Biochemist: What surface does this 67-residue minibinder cover on its target, an OB-fold nucleic acid binding domain-containing protein from Actinomycetota?

The target is: MGIRNMVKGLKTPVDELDRQRVQGRFEPHREGRVALSECPLRQKVEVIGEVSRMRVVPRAGCPSLEIVVSDGSGEATAVFHGRRRIKGIGPGQAIALCGVARQSNGRMVFLNPAYTLLA

The starting binder is: MVLAWLEEGKNYAQLSQAREDGKLYLDVELPNGELFKQVKSPEEAVRILRAAGFSEESIRRFEAQLQ

Co-folded model of the target and the binder:
Amino acid sequence: MGIRNMVKGLKTPVDELDRQRVQGRFEPHREGRVALSECPLRQKVEVIGEVSRMRVVPRAGCPSLEIVVSDGSGEATAVFHGRRRIKGIGPGQAIALCGVARQSNGRMVFLNPAYTLLA
Amino acid sequence: MVLAWLEEGKNYAQLSQAREDGKLYLDVELPNGELFKQVKSPEEAVRILRAAGFSEESIRRFEAQLQ
Repeated sequence: MGIRNMVKGLKTPVDELDRQRVQGRFEPHREGRVALSECPLRQKVEVIGEVSRMRVVPRAGCPSLEIVVSDGSGEATAVFHGRRRIKGIGPGQAIALCGVARQSNGRMVFLNPAYTLLA
Repeated sequence: MVLAWLEEGKNYAQLSQAREDGKLYLDVELPNGELFKQVKSPEEAVRILRAAGFSEESIRRFEAQLQ
């Protein structure tokens, strides 16, 4: 009975190691902020993480920058309408987001959140 | 910065102030359309939300966030 559980717990793939790295990166910044896996919806929250992916897509008749932010516990997408890029935002950048989290098409989305670039 | 938001069924709207230029922007998301528009004032945002068909109760909650 317990052997099956032990086998599941012994493997740490490359993706899990990266997740653990990201989680540890933001542990010093956790105070006063919500983990993405536990982020409440329909209220203003502050979250932190690093930019893992970004793309420019058309939305509302204009180019919009989408970035995916991860803190090792989950992911959120921030959408910045009317912008193709924002100075200082690129893959690997640590960022805090403050805005209203919503579920949209199976993902958590912050529309035009306030942001702060972190070290 | 998000200054106010509302959600009514599948409809969503928010007023924000952009860091890059300090100006006000209204976002409206409906099942069949999206609007992103610079507004001159929160009052202009409310006028647009009313014209878009948001209920007076939802608009009242939106306005309460603006103080």

Structural biologist: Its strands and a loop lie across a face that mixes the target's basic R42, R59, R83 and R102 with H81, V100, L111 and Y115. The structures and binding effects, however plausible, are computed rather than measured.

Biochemist: The first trial edits the binder from Q to Y at position 14, Q to E at position 17 and E to L at position 20. Q14 hydrogen-bonds to the target's L111 backbone, Q17 has no steady partner, and E20 engages target R83 and Y115. How does the bound state respond?

Structural biologist: It is predicted to be stabilised, so this becomes the reference, the design that later edits build on. The binder shifts, with Y14 against target R42, R102 and L111, E17 grazing N112, and L20 against R83 and I86. The added packing may help, though no single edit can take the credit.

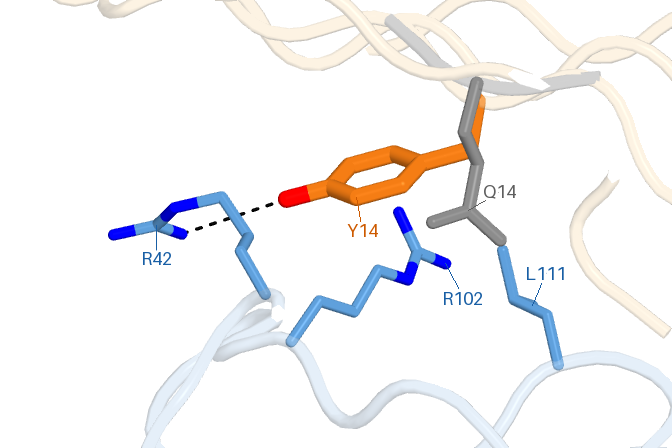
Q to Y at position 14 near target R42, R102 and L111, with the old binder overlaid on the new pose, the old side chain gray, the new orange and target residues blue. Only one of the repeated predictions is pictured each time, with dashes for its possible hydrogen bonds; some don't hold up in repeat predictions, and the text doesn't count them.

Biochemist: Next come D to V at position 27 and F to V at position 36. D27 forms salt bridges with target R59 and R102, while F36 rests on R59, C62 and H81. Is binding stronger?

Structural biologist: No, predicted binding weakens greatly, and no reliable pose emerges. Valine offers neither an acid's charge nor a ring's broad surface, and either loss could matter.

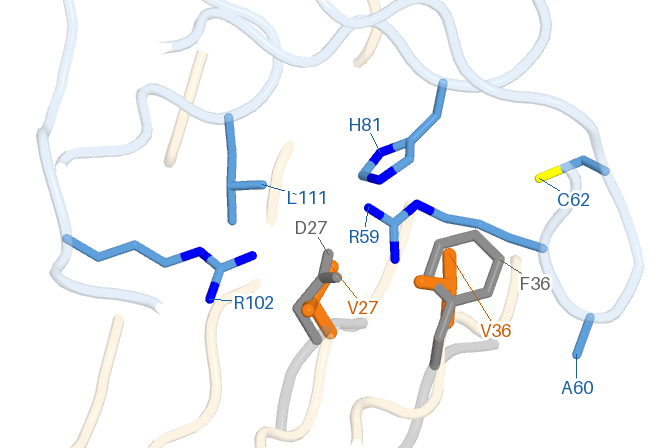
D to V at position 27 and F to V at position 36, with target R59, C62, H81 and R102.

Biochemist: Would R to Q at position 19 with L to M at position 35 hurt? R19 only brushes target A114, and L35 makes no lasting contact.

Structural biologist: No, the pair is predicted to help, and both edits enter the reference. Q19 skims target P113, A114 and Y115, while M35 stays unengaged. These contacts explain little, though shedding a positive charge may suit this basic surface.

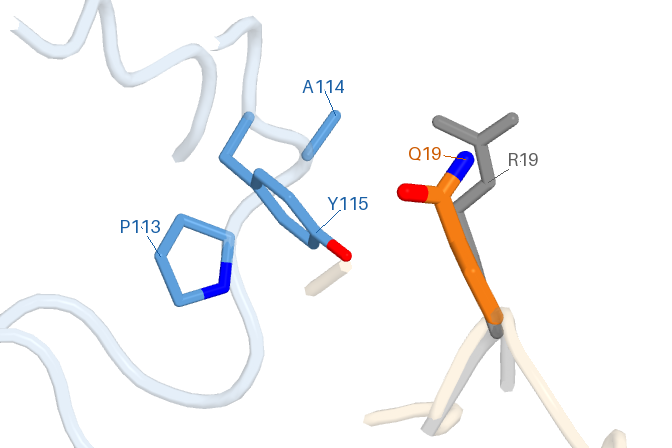
R to Q at position 19, with target P113, A114 and Y115.

Biochemist: How would you characterise M to I at position 1 with F to R at position 36? M1 lies against target C98 and G99, and F36 against R59, C62 and H81.

Structural biologist: The modelled complex is strongly destabilised, so the reference stays. I1 keeps a backbone hydrogen bond to target N112 but loses the packing. R36 gains hydrogen bonds yet brings its charge close to target R59, where repulsion may outweigh them.

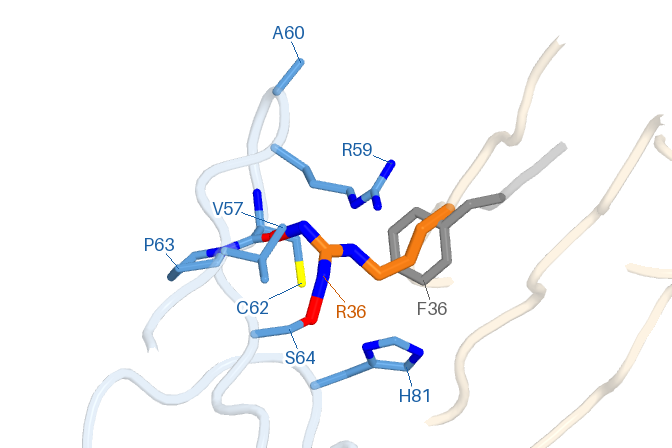
F to R at position 36, with target R59, C62, S64 and H81.

Biochemist: Take A to K at position 18 and D to E at position 27. A18 grazes target H81 and N112, and D27 contacts R59, H81 and L111. Does binding improve?

Structural biologist: No, it is predicted to be far weaker, with no dependable pose. Lysine may be unwelcome near the target's arginines, or glutamate too long for this site.

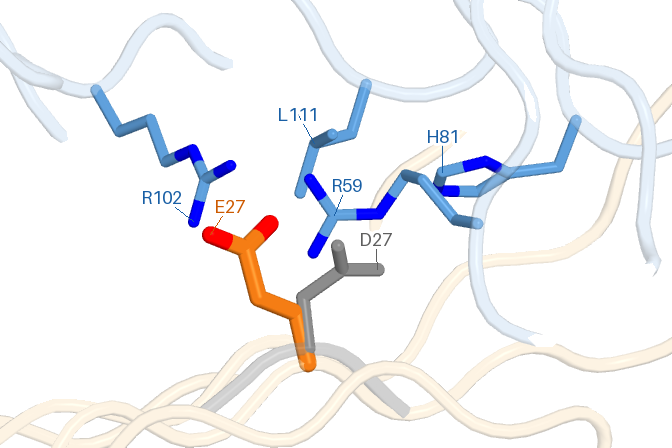
D to E at position 27, overlaid on the earlier pose, with target R59, H81, R102 and L111.

Biochemist: Is A to R at position 18 with M to Q at position 35 likely to hurt? A18 has only those glancing contacts, and M35 has no steady ones.

Structural biologist: Yes, the predicted harm is large. R18 hydrogen-bonds to the backbone of target H81 and G82 but lies against R83, so like charges may offset the new bonds. Q35 finds no partner.

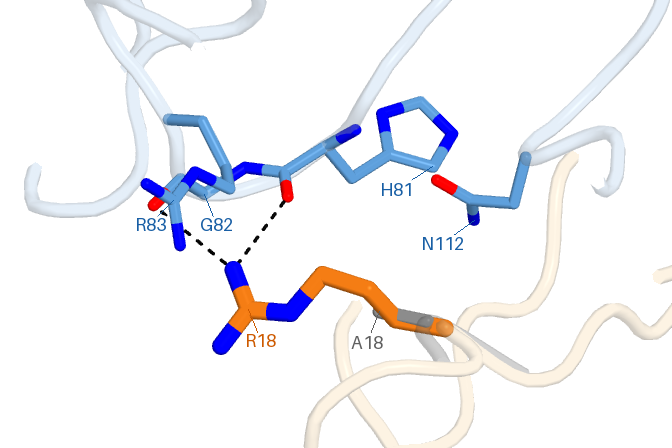
A to R at position 18, with target H81, G82 and R83.

Biochemist: Now Y to W at position 14, Q to F at position 19 and E to Q at position 34. Y14 meets target R42, R102 and L111, Q19 skims Y115, and E34 pairs with R59. What happens to the bound state?

Structural biologist: It is sharply destabilised in the prediction. F19 settles on target Y115, but W14 loses R42, and Q34 gives up the R59 salt bridge. Those losses plausibly exceed the gain.

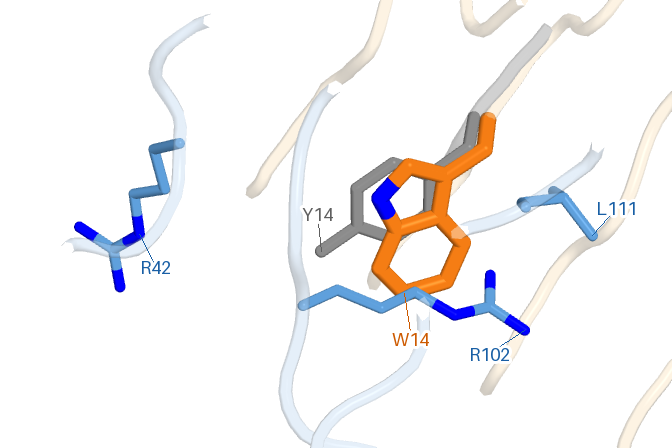
Y to W at position 14, with target R42, R102 and L111.

Biochemist: Consider Y to Q at position 14 and D to T at position 27. Y14 has that same packing, while D27 pairs with target R59 and contacts H81 and L111. Does this bind more strongly than the reference?

Structural biologist: Yes, stronger binding is predicted, making this the new reference. Q14 regains its hydrogen bond to the target's L111 backbone, and T27 bonds to N112. The pose shifts, releasing binder M1 and bringing binder V2, W5 and E7 onto target K44, V100 and R42 respectively. Better overall seating may repay the lost salt bridge.

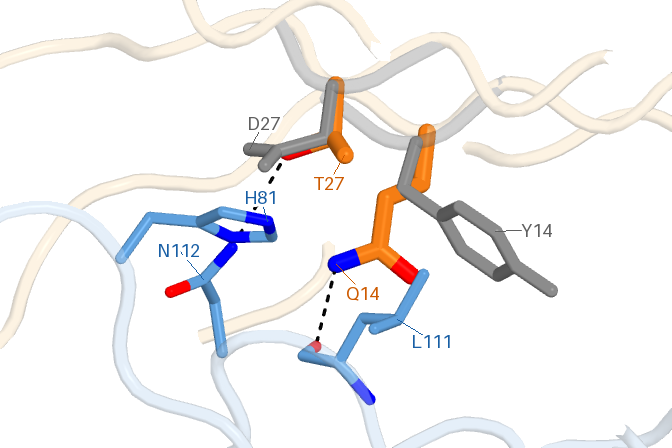
D to T at position 27 and Y to Q at position 14, the old binder overlaid on the new pose, with target H81, L111 and N112.

Biochemist: Would E to I at position 34 with M to L at position 35 do harm? E34 now pairs with target R59, hydrogen-bonds to H81 and touches A60, which M35 also grazes.

Structural biologist: Yes, the interaction is expected to suffer badly. I34 hardly reaches target R59 and H81, L35 has no steady contact, and binder E29 also loses its bridge to R59. Leaving that arginine without either acid is the likely cost.

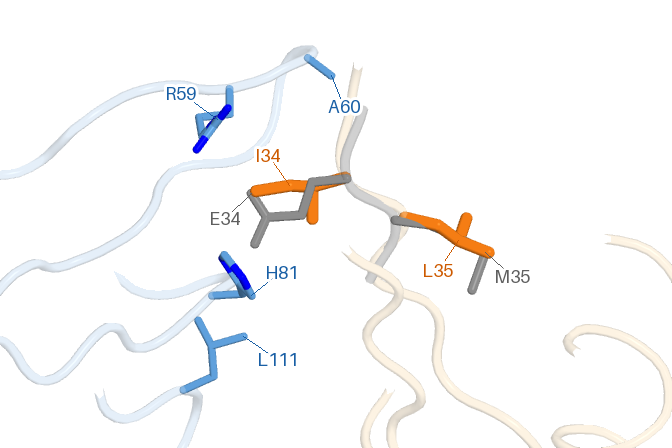
E to I at position 34 and M to L at position 35, with target R59, A60 and H81.

Biochemist: What is the impact of L to Y at position 20 and F to M at position 36? L20 rests on target R83 and I86, and F36 on H81.

Structural biologist: The computed bound state is much less stable. Y20 adds contacts with target F80, H81 and N112, and M36 touches C62 and H81. However, binder T27 trades target N112 for H81, and binder Y12 leaves L111, so the edits may disturb their neighbours' fit.

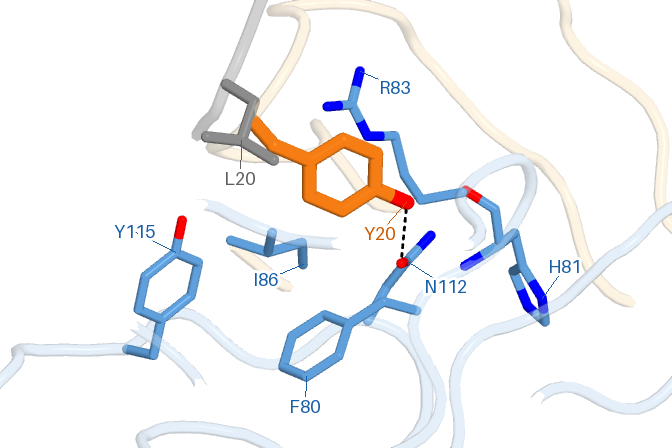
L to Y at position 20, with target F80, H81, R83, I86 and N112.

Biochemist: This trial combines W to S at position 5, Y to F at position 12 and F to Q at position 36. W5 covers target R42 and V100, Y12 covers V100, R102 and L111, and F36 meets H81. Is binding tighter?

Structural biologist: No, predicted binding falls steeply, and the binder cannot be placed with confidence. Removing two aromatic side chains probably strips away too much packing surface.

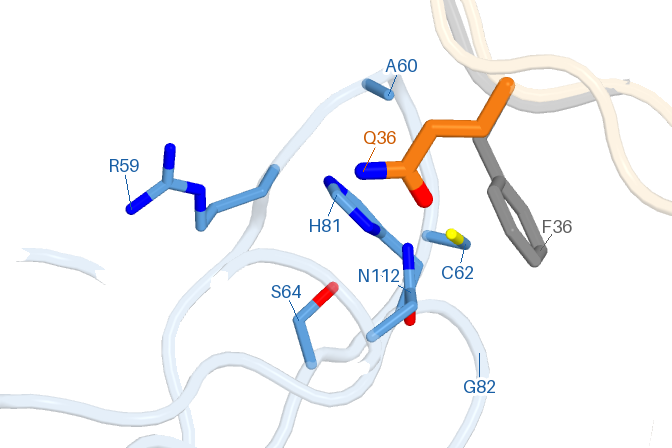
F to Q at position 36, overlaid on the earlier pose, with target R59, C62 and H81.

Biochemist: Do Q to V at position 14 and D to Q at position 21 hurt? Q14 bonds to the target's L111 backbone, and D21 forms a salt bridge with R83.

Structural biologist: Yes, severely, according to the prediction, and the pose is uncertain. Valine's side chain cannot hydrogen-bond and glutamine has no charge, so either edit could remove an anchor.

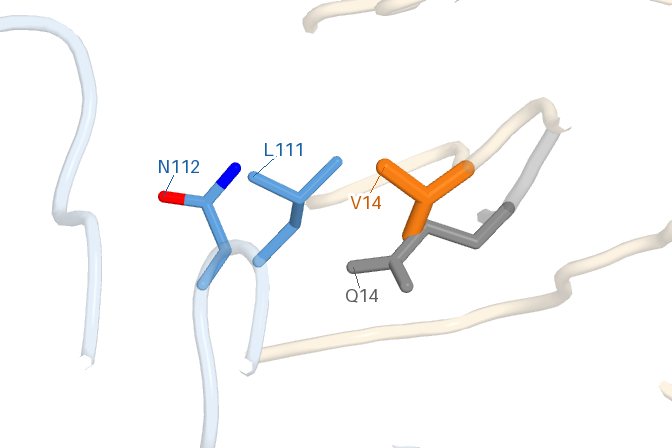
Q to V at position 14, with target L111 and N112.

Biochemist: How does the complex fare with Q to N at position 14 and E to A at position 29? Q14 both bonds to and leans on target L111, while E29 bridges R59 and R102.

Structural biologist: It is predicted to be greatly destabilised. N14 keeps the hydrogen bond without the packing, and A29 only brushes target R102 and L111. Losing two salt bridges seems costly, though the shorter amide may contribute.

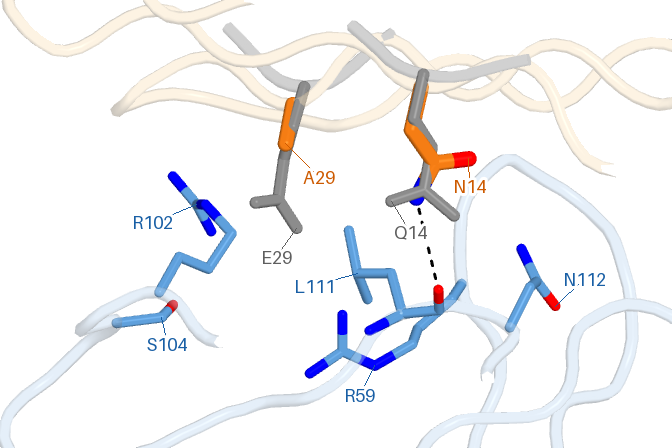
E to A at position 29 and Q to N at position 14, with target R59, R102 and L111.

Biochemist: Does E to Q at position 17 with Q to R at position 19 strengthen binding? E17 has no regular partner, and Q19 lies against target Y115, bonding to its backbone.

Structural biologist: No, modelled binding is far weaker. R19 keeps both contacts and Q17 stays free, although binder L20 slips off target I86. The contacts hardly explain so large a drop, but both edits make the binder more positive, which this basic face may resist.

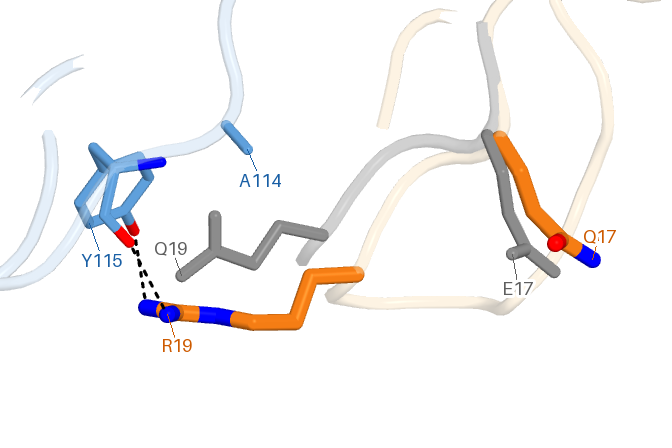
Q to R at position 19 and E to Q at position 17, with target A114 and Y115.

Biochemist: Next are W to S at position 5, L to I at position 20 and E to Y at position 34. W5 contacts target R42 and V100, L20 contacts R83 and I86, and E34 holds R59 and H81. Is the interaction likely to suffer?

Structural biologist: Yes, a large loss is predicted, with no trustworthy pose. Three separate contact patches change together, so the blame cannot be divided.

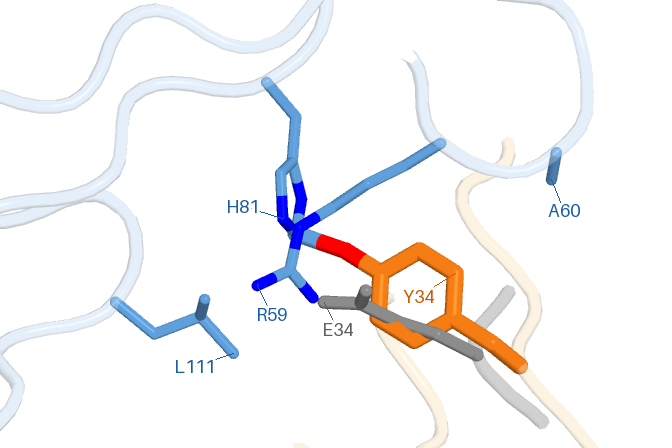
E to Y at position 34, with target R59, A60 and H81.

Biochemist: What do E to N at position 7 and E to L at position 34 do to the bound state? These acids pair with target R42 and R59 respectively.

Structural biologist: They are expected to destabilise it heavily. N7 hydrogen-bonds to target R42, L34 scarcely reaches R59, and binder E29 loses its R59 bridge. Neutral contacts seem to be poor substitutes for these charge pairs.

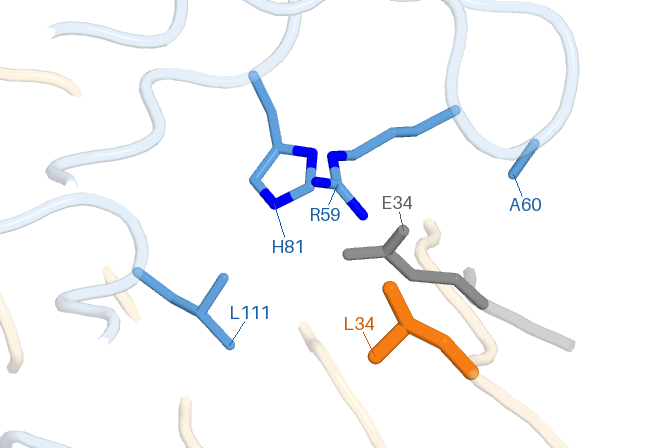
E to L at position 34, with target R59, A60 and H81.

Biochemist: Does W to Y at position 5 with M to A at position 35 beat the reference? W5 sits on target R42 and V100, and M35 grazes A60.

Structural biologist: No, computed binding is much weaker. Y5 keeps target V100 but exchanges R42 for K44, while A35 still grazes A60. Tryptophan's broader ring may suit the arginine better, though losing methionine could also matter.

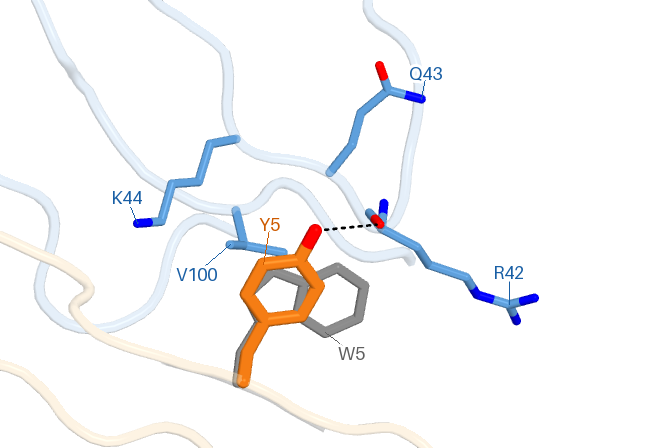
W to Y at position 5, with target R42, K44 and V100.

Biochemist: Would S to D at position 16, E to I at position 34 and I to L at position 48 hurt? S16 brushes target N112, E34 holds R59 and H81, and I48, in the binder's helix, has no steady target contact.

Structural biologist: Yes, the predicted penalty is large. D16 bonds to target N112 and L48 stays unengaged. I34 touches target R59, but the salt bridges to it from binder positions 29 and 34 both vanish, which probably outweighs the new bond.

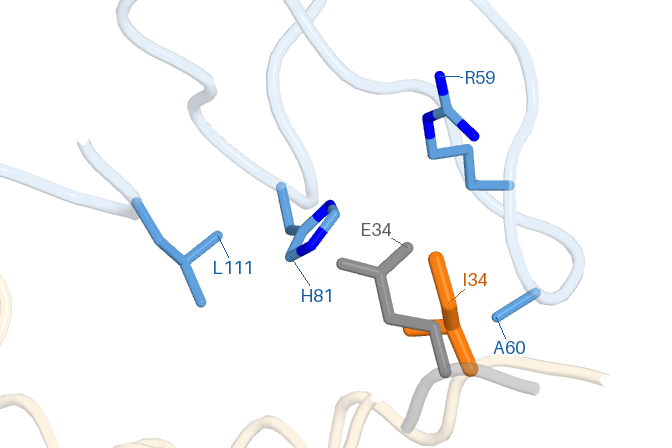
E to I at position 34, with target R59, A60 and H81.

Biochemist: Which design comes out best overall?

Structural biologist: The reference from the eighth trial, predicted to bind far better than the start. It carries Q to E at position 17, R to Q at position 19, E to L at position 20, D to T at position 27 and L to M at position 35.

Its sequence is: MVLAWLEEGKNYAQLSEAQLDGKLYLTVELPNGEMFKQVKSPEEAVRILRAAGFSEESIRRFEAQLQ

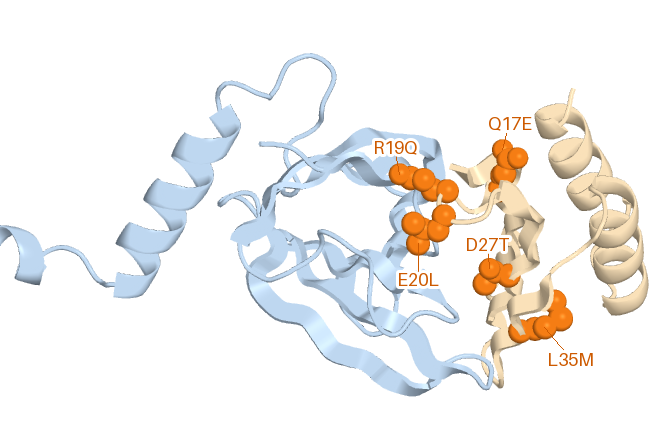
The whole final complex, with the target pale blue, the binder pale orange and side chains that differ from the start as orange spheres.

Biochemist: So what does this target want from a binder?

Structural biologist: The predictions favour acids facing its arginines: binder E7 at target R42, D21 at R83, E29 between R59 and R102, and E34 at R59. They also favour aromatic packing, with binder W5 on target R42 and V100, Y12 on V100, R102 and L111, and F36 on H81, plus a leucine at position 20 against R83 and I86. Neutral polar side chains supply hydrogen bonds, from binder Q14 and Q19 to the backbone of target L111 and Y115, and from binder T27 to target N112.

Every trial combines edits, so individual preferences remain inferences. Still, the predictions argue against adding positive charge at binder positions 18, 19 or 36, removing the acids at 29 or 34, or shrinking the rings at 5 or 36. Extra contacts alone are a poor guide, especially when they crowd like charges or displace existing partners.